# Designing a minibinder for a secreted protein

The target is a secreted protein.

Target sequence: MTMDEASMVGLMGRVTGAVGPGLVGEVIVRVRGGAEHFLAYPASAKDRIAPGTLVMVMEYLPPRTVYVSAAYDS

Starting binder sequence: SKKATREFLKAFLKKERQAKNPKPVTIRAKSKEEAKEKQRKNLKKLGFTDEEIERFLEIQFAEGKVADENVEIEAVGAEEQ

Modelled complex:
Amino acid sequence: MTMDEASMVGLMGRVTGAVGPGLVGEVIVRVRGGAEHFLAYPASAKDRIAPGTLVMVMEYLPPRTVYVSAAYDS
Amino acid sequence: SKKATREFLKAFLKKERQAKNPKPVTIRAKSKEEAKEKQRKNLKKLGFTDEEIERFLEIQFAEGKVADENVEIEAVGAEEQ
Repeated sequence: MTMDEASMVGLMGRVTGAVGPGLVGEVIVRVRGGAEHFLAYPASAKDRIAPGTLVMVMEYLPPRTVYVSAAYDS
Repeated sequence: SKKATREFLKAFLKKERQAKNPKPVTIRAKSKEEAKEKQRKNLKKLGFTDEEIERFLEIQFAEGKVADENVEIEAVGAEEQ
């Protein structure tokens, strides 16, 4: 079964490796109650997102890359 | 369309970040329906309109995204005790 953008977009996750310009970040995303790791880029190119921040998946690039935006400013 | 969904979510996140005292919360419920209702109430507290809420819930609770039972969802809440 292939995951697609509709399956991933809108899911919430937490940053585990800093996300930002020039960085290849990492997030954990809850998918059907499980936790999976994804490579993460900022959905807005200038955003920097610290580890621990709650994020939303804005775009999915298979097989394991997401573009995320912070869900709140901490 | 996917462009429309992405634009909606961008605007949604912007409004969510501008809500009064946004904080991360965990929504816990025995069923998907209960979790959806709790999230609806949460989003009303954040200042979203009913139309915005229903559209977001449709995306968030779309088939296959949330467990049917013993649901835990991380979200942004307005204010917690």

Nothing here is measured: all structures and effects on binding are a model's predictions.

## The first helix and the target's methionines

Problem: If L9K were the only change to the starting baseline, would binding stay the same?

Solution: No, it is predicted to decrease sharply. Binder Leu9 rests against target Met56 and Met58, while the lysine design cannot be placed reliably on the target. A charge probably suits this greasy patch poorly. Leu9 stays.

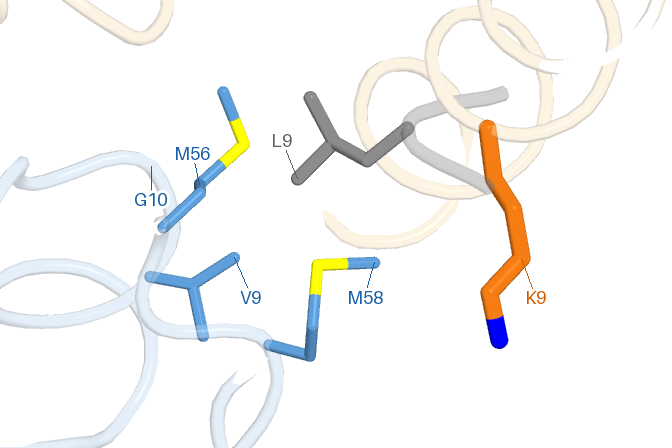
L9K, overlaid on the earlier pose near target Met56 and Met58, with the old side chain gray, the new one orange and target residues blue. Dashes in these pictures mark polar contacts in a single prediction; the text counts only contacts that most of the models share.

Problem: Does R6H+L13K retain, exceed or fall short of the baseline's binding?

Solution: It falls far short in the prediction, with no dependable bound arrangement. Binder Arg6 only grazes target Glu5 and Met58, whereas Leu13 lies against Met56, Met58 and Ala71. Burying lysine is the likelier culprit, though neither mutation is tried alone. Both are dropped.

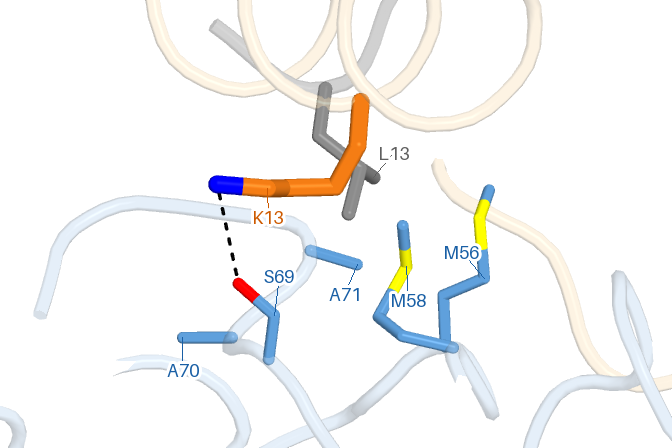
L13K beside target Met56, Met58 and Ala71.

Problem: Could you tell me whether R6Y makes this a weaker binder?

Solution: It is predicted to be stronger, in fact. Binder Tyr6 settles against target Met58 and Glu59, while binder Lys10 eases off Met58. The broad ring plausibly covers the methionine better than arginine does. R6Y joins the baseline.

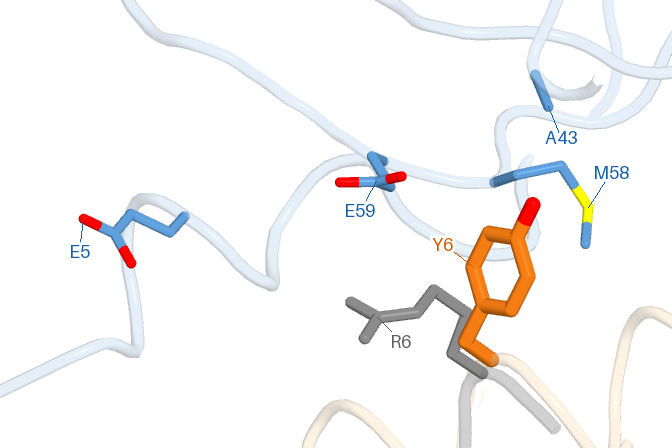
R6Y beside target Met58 and Glu59.

## The strands, the third helix and the rim

Problem: What happens to affinity when E16M+E74D is introduced?

Solution: Predicted affinity rises, and both mutations are kept. Binder position 16 skims target Ala71 either way. On the second strand, the shorter Asp74 forms a salt bridge with target Arg30 in place of Arg14 and still meets Leu54. Binder Pro22 and Glu72 gain packing against target Tyr72 and Arg30 respectively, and binder Leu13 trades Met58 for Ser69. Neither mutation can be credited alone.

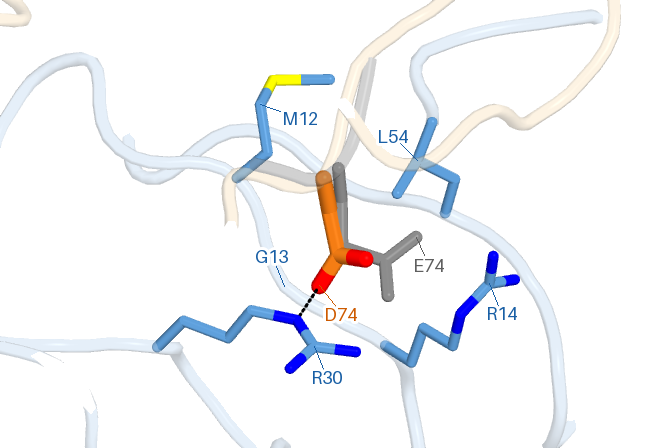
E74D among target Arg14, Arg30 and Leu54.

Problem: Does the binder bind better with F56V?

Solution: Yes, the model expects better binding. Binder Phe56, in the third helix, leans on target Met56, while valine makes no lasting contact. Binder Phe12 now meets Met56, and binder Gln60 hydrogen-bonds to the backbone of target Gly10. Removing bulk may let these residues settle in. F56V is kept.

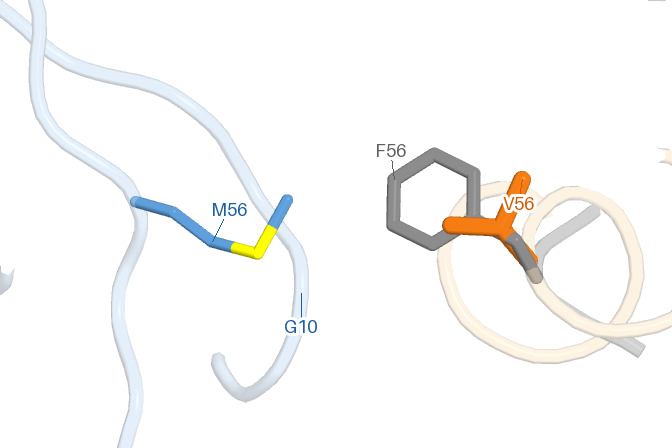
F56V near target Gly10 and Met56.

Problem: Is binding increased, decreased or unchanged with T26G?

Solution: Decreased, by prediction. The light touch of binder Thr26 on target Arg30 disappears, as does binder Glu72's packing on that arginine, although binder Met16 gains packing on target Ala71. Flexible glycine may loosen the first strand. Thr26 stays.

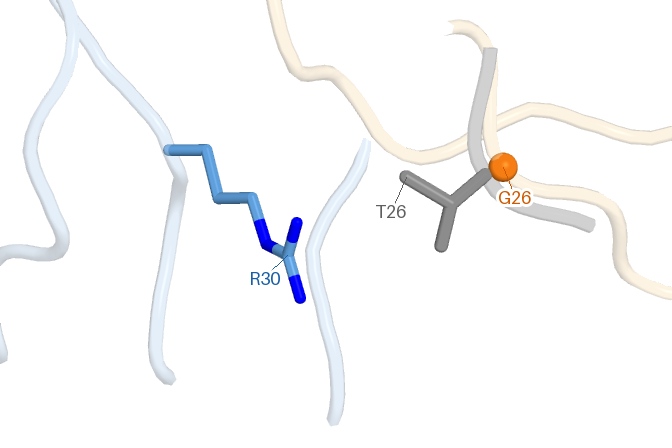
T26G near target Arg30.

Problem: If K2M+V25F were the only difference from the baseline, would binding stay the same?

Solution: No, it is predicted to increase, and both mutations carry forward. Binder position 2 gives up its salt bridge to target Glu5, position 25 has no lasting target contact before or after, and Phe12 eases off target Met56. These contacts do not explain the gain.

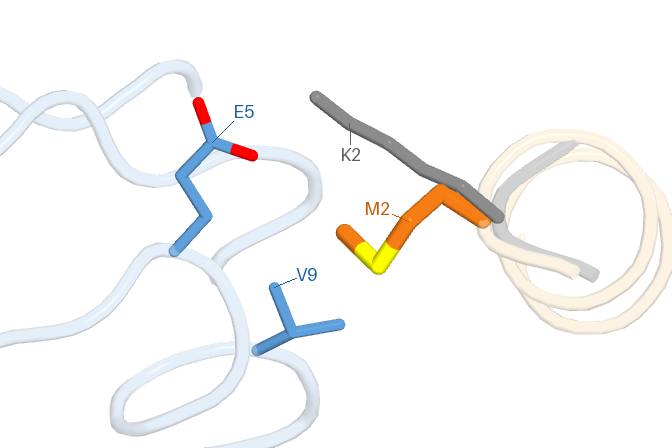
K2M near target Glu5 and Val9.

## The hydrophobic center and its flanks

Problem: Does L13A+Q60T retain, exceed or fall short of the baseline's binding?

Solution: Its predicted binding falls short. Binder Leu13 fits against target Met56, Ser69 and Ala71, but alanine only brushes Ser69 and Ala70. Binder Thr60 preserves the hydrogen bond to target Gly10. Lost bulk at position 13 seems the likelier cause, despite added packing by binder Phe12, Met16 and Arg17. Neither mutation is kept.

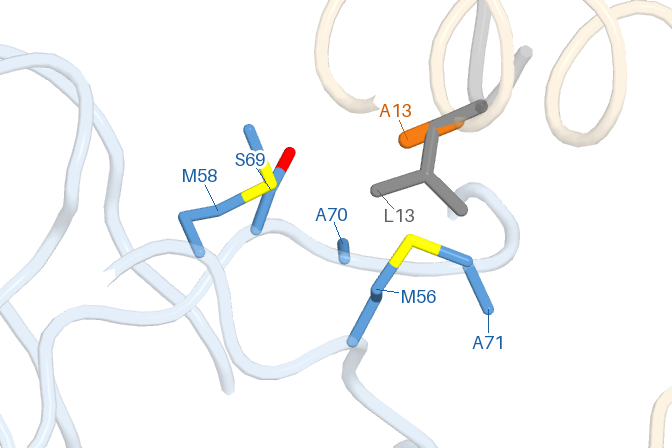
L13A beside target Met56, Ser69 and Ala71.

Problem: Might you tell me if L9I+K10L weakens the binder?

Solution: Yes, it is predicted to be weaker. Binder Ile9 still meets target Met56 and Met58, and Leu10 lies more fully against Met58 than lysine does. The contacts give no clear reason, though isoleucine, branched near the backbone, may suit the helix less well. The baseline stands.

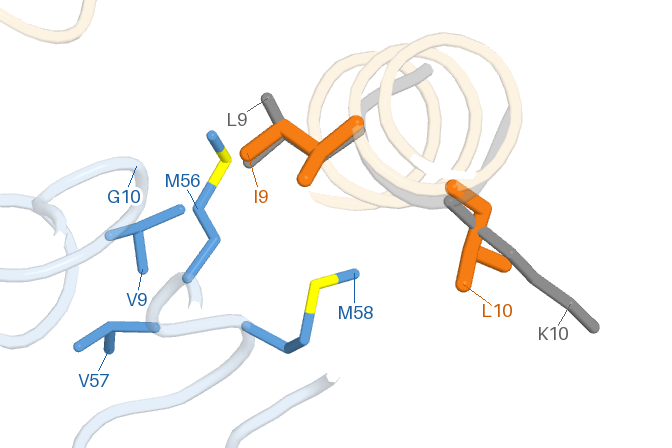
L9I+K10L beside target Met56 and Met58.

Problem: What happens to affinity with F12L+A67I?

Solution: Computed affinity falls steeply. Both binder positions go from glancing contact to closer packing, Leu12 on target Met56 and the loop's Ile67 on Arg32 and Gly33. However, binder Arg28 ends up near target Arg30. Charge repulsion or a crowded loop could outweigh the new packing. Both mutations are dropped.

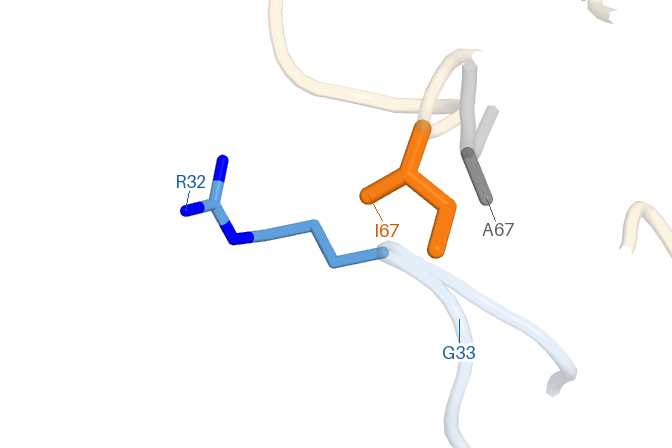
A67I beside target Arg32 and Gly33.

Problem: Does the binder bind better with D74F?

Solution: No, predicted binding is about the same. Binder Phe74 loses the salt bridge to target Arg30, keeps packing on Arg30 and Leu54, and spreads onto Met12, Gly13 and Arg14. Binder Glu72 adds a backbone hydrogen bond to Arg30. These gains may simply offset the lost charge pair. Asp74 stays.

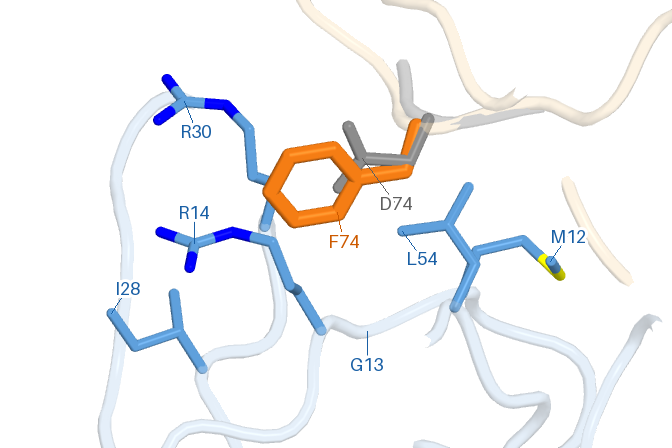
D74F among target Met12, Arg14, Arg30 and Leu54.

Problem: How would you classify binding with K10M+K65L: increased, decreased or unchanged?

Solution: Decreased, in the model. Binder Met10 gains packing on target Met58. In the loop, Leu65 still meets target Ser7, Leu11 and the Arg32 backbone, but it lacks lysine's amino group and loses the hydrogen bonds to the Ala6 and Val9 backbone. That loss may explain the decline. Neither mutation is kept.

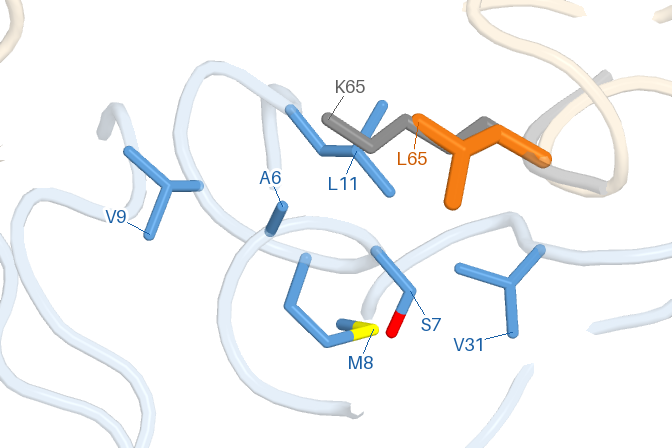
K65L beside target Ala6, Ser7, Val9 and Leu11.

Problem: If M2R were the only difference from the baseline, would binding stay the same?

Solution: Yes, it is predicted to stay about the same. Binder Arg2 restores a salt bridge to target Glu5 and rests on Met1, while binder Arg28 approaches the like-charged target Arg30. A charge pair near the chain's end may be worth little. Binder Met2 stays.

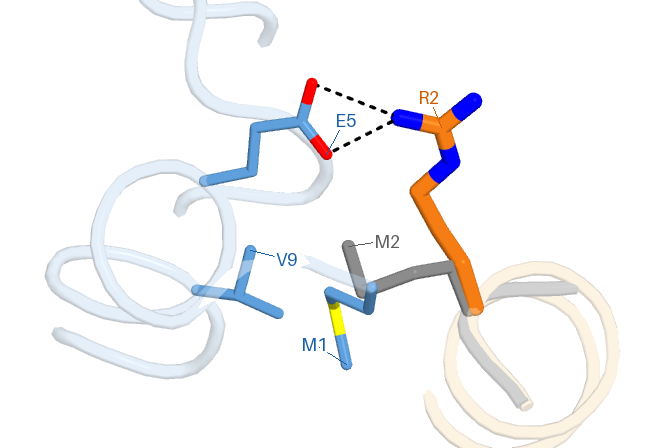
M2R near target Met1 and Glu5.

Problem: Does R17Y+K65R retain, exceed or fall short of the baseline's binding?

Solution: It is predicted to fall far short. Binder Tyr17 lies along target Ala70 through Asp73 but forfeits arginine's hydrogen bonds to Ser69 and the Ala70 backbone. Binder Arg65 reproduces lysine's contacts, while Asp74 loses packing on target Arg30. The missing hydrogen bonds are the main suspect, though the paired mutations leave this unproven. The baseline stands.

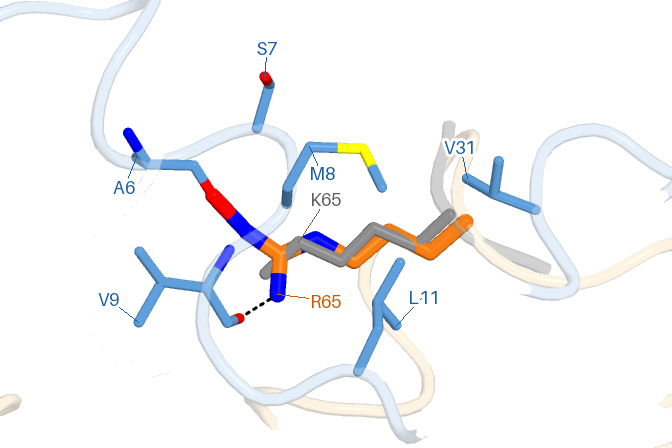
K65R beside target Ala6, Ser7, Val9 and Leu11.

Problem: Could you tell me whether Y6I+D74I makes a weaker binder?

Solution: Yes, a much weaker one by prediction. Binder Ile6 hardly reaches target Met58 and loses Glu59. Binder Ile74 exchanges the salt bridge with target Arg30 for packing on Met12 and Gly13. Since phenylalanine is tolerated at 74, losing Tyr6 probably matters more. Both mutations are dropped.

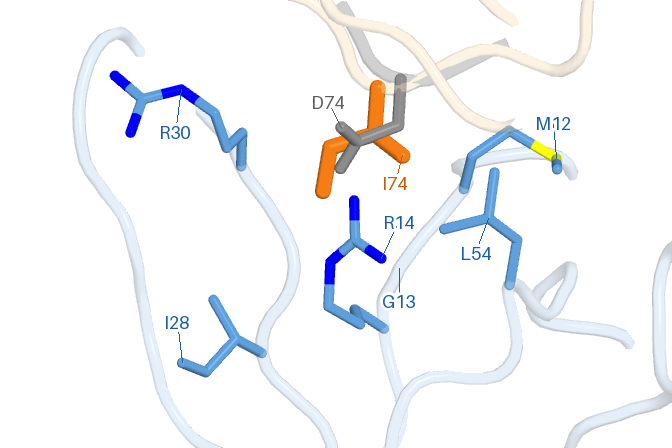
D74I among target Met12, Gly13, Arg30 and Leu54.

## Around target Ala71 and Tyr72

Problem: What happens to affinity when M16I is introduced?

Solution: Modelled affinity falls. Either binder residue merely grazes target Ala71, and binder Phe12 gains packing on target Met56, so the contacts leave the drop unexplained. Methionine may simply fit the helix better, and it stays.

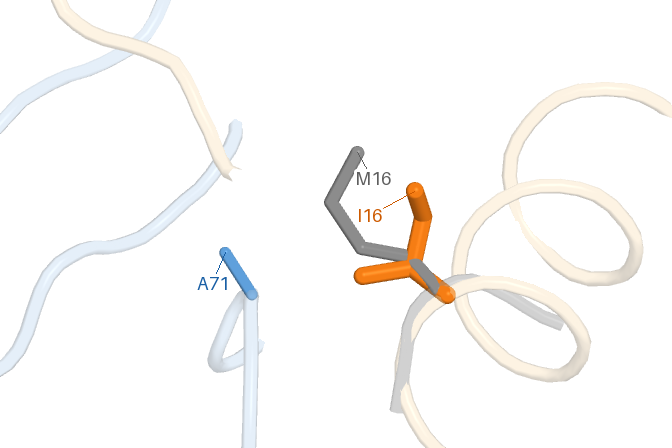
M16I near target Ala71.

Problem: Does the binder bind better with Y6V+P24Y?

Solution: No, predicted binding is far worse. Binder Val6 keeps only a faint touch on target Met58. Binder Tyr24 holds target Leu54 and hydrogen-bonds to Arg14, but gives up proline's contact with Tyr72. Either mutation could contribute, and neither is kept.

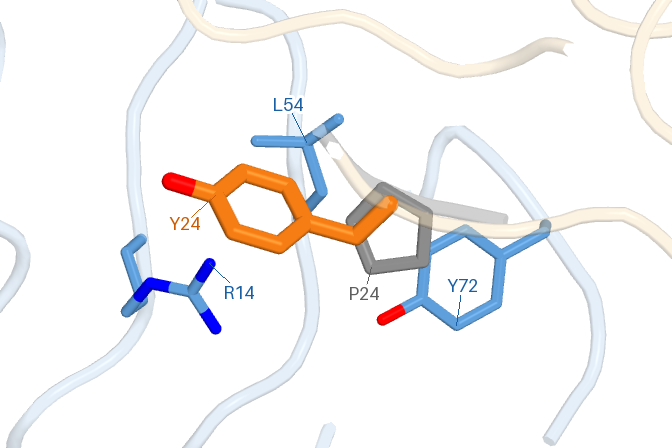
P24Y among target Arg14, Leu54 and Tyr72.

Problem: Is binding increased, decreased or unchanged with P24A?

Solution: Decreased, the model predicts. Binder Ala24 still meets target Leu54 and Tyr72, but binder Arg17 and Asp74 lose packing on Tyr72 and Arg30 respectively. Proline's rigid ring may help hold this region in shape. Pro24 stays.

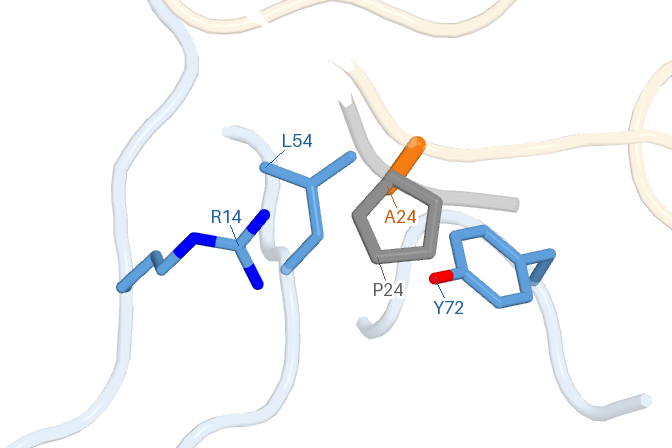
P24A near target Leu54 and Tyr72.

## The whole interface

The best design carries K2M+R6Y+E16M+V25F+F56V+E74D. It is predicted to bind far better than the starting binder, with a confidently modelled interface.

Final binder sequence: SMKATYEFLKAFLKKMRQAKNPKPFTIRAKSKEEAKEKQRKNLKKLGFTDEEIERVLEIQFAEGKVADENVEIDAVGAEEQ

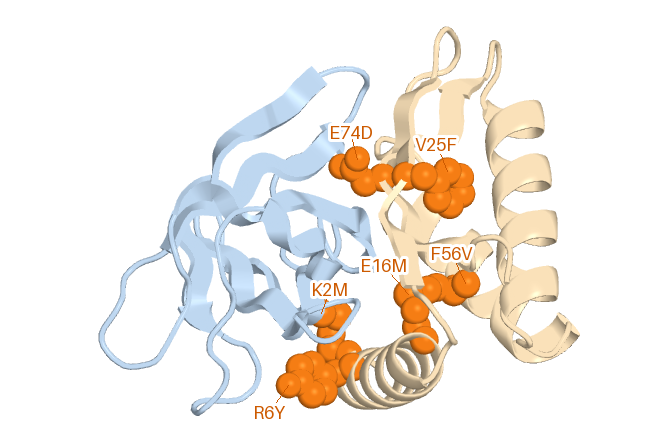
The final complex, with the target pale blue, the binder pale orange and side chains that differ from the start as orange spheres.

The predictions favor a hydrophobic helix face over target Met56 and Met58, with an aromatic ring at binder position 6 and leucines at 9 and 13. Nearby, at binder position 56, the smaller valine is preferred to phenylalanine.

Around that center, they favor hydrogen-bond donors that reach the target's backbone: binder Arg17 to Ala70, Gln60 to Gly10, and Lys65 to Ala6 and Val9. Binder Pro22, Pro24 and Val76 provide compact nonpolar surfaces for target Tyr72. The acidic binder residues Glu72 and Asp74 pair with target Arg30, although phenylalanine serves about as well at 74.

The predictions disfavor lysine in the hydrophobic center, glycine at binder position 26, isoleucine at 16, and the designs that replace Tyr6, Leu9, Leu13, Arg17, Pro24 or Lys65, though much of that evidence comes from paired mutations. Extra contact alone is a poor guide, since several designs gain packing and still lose predicted affinity.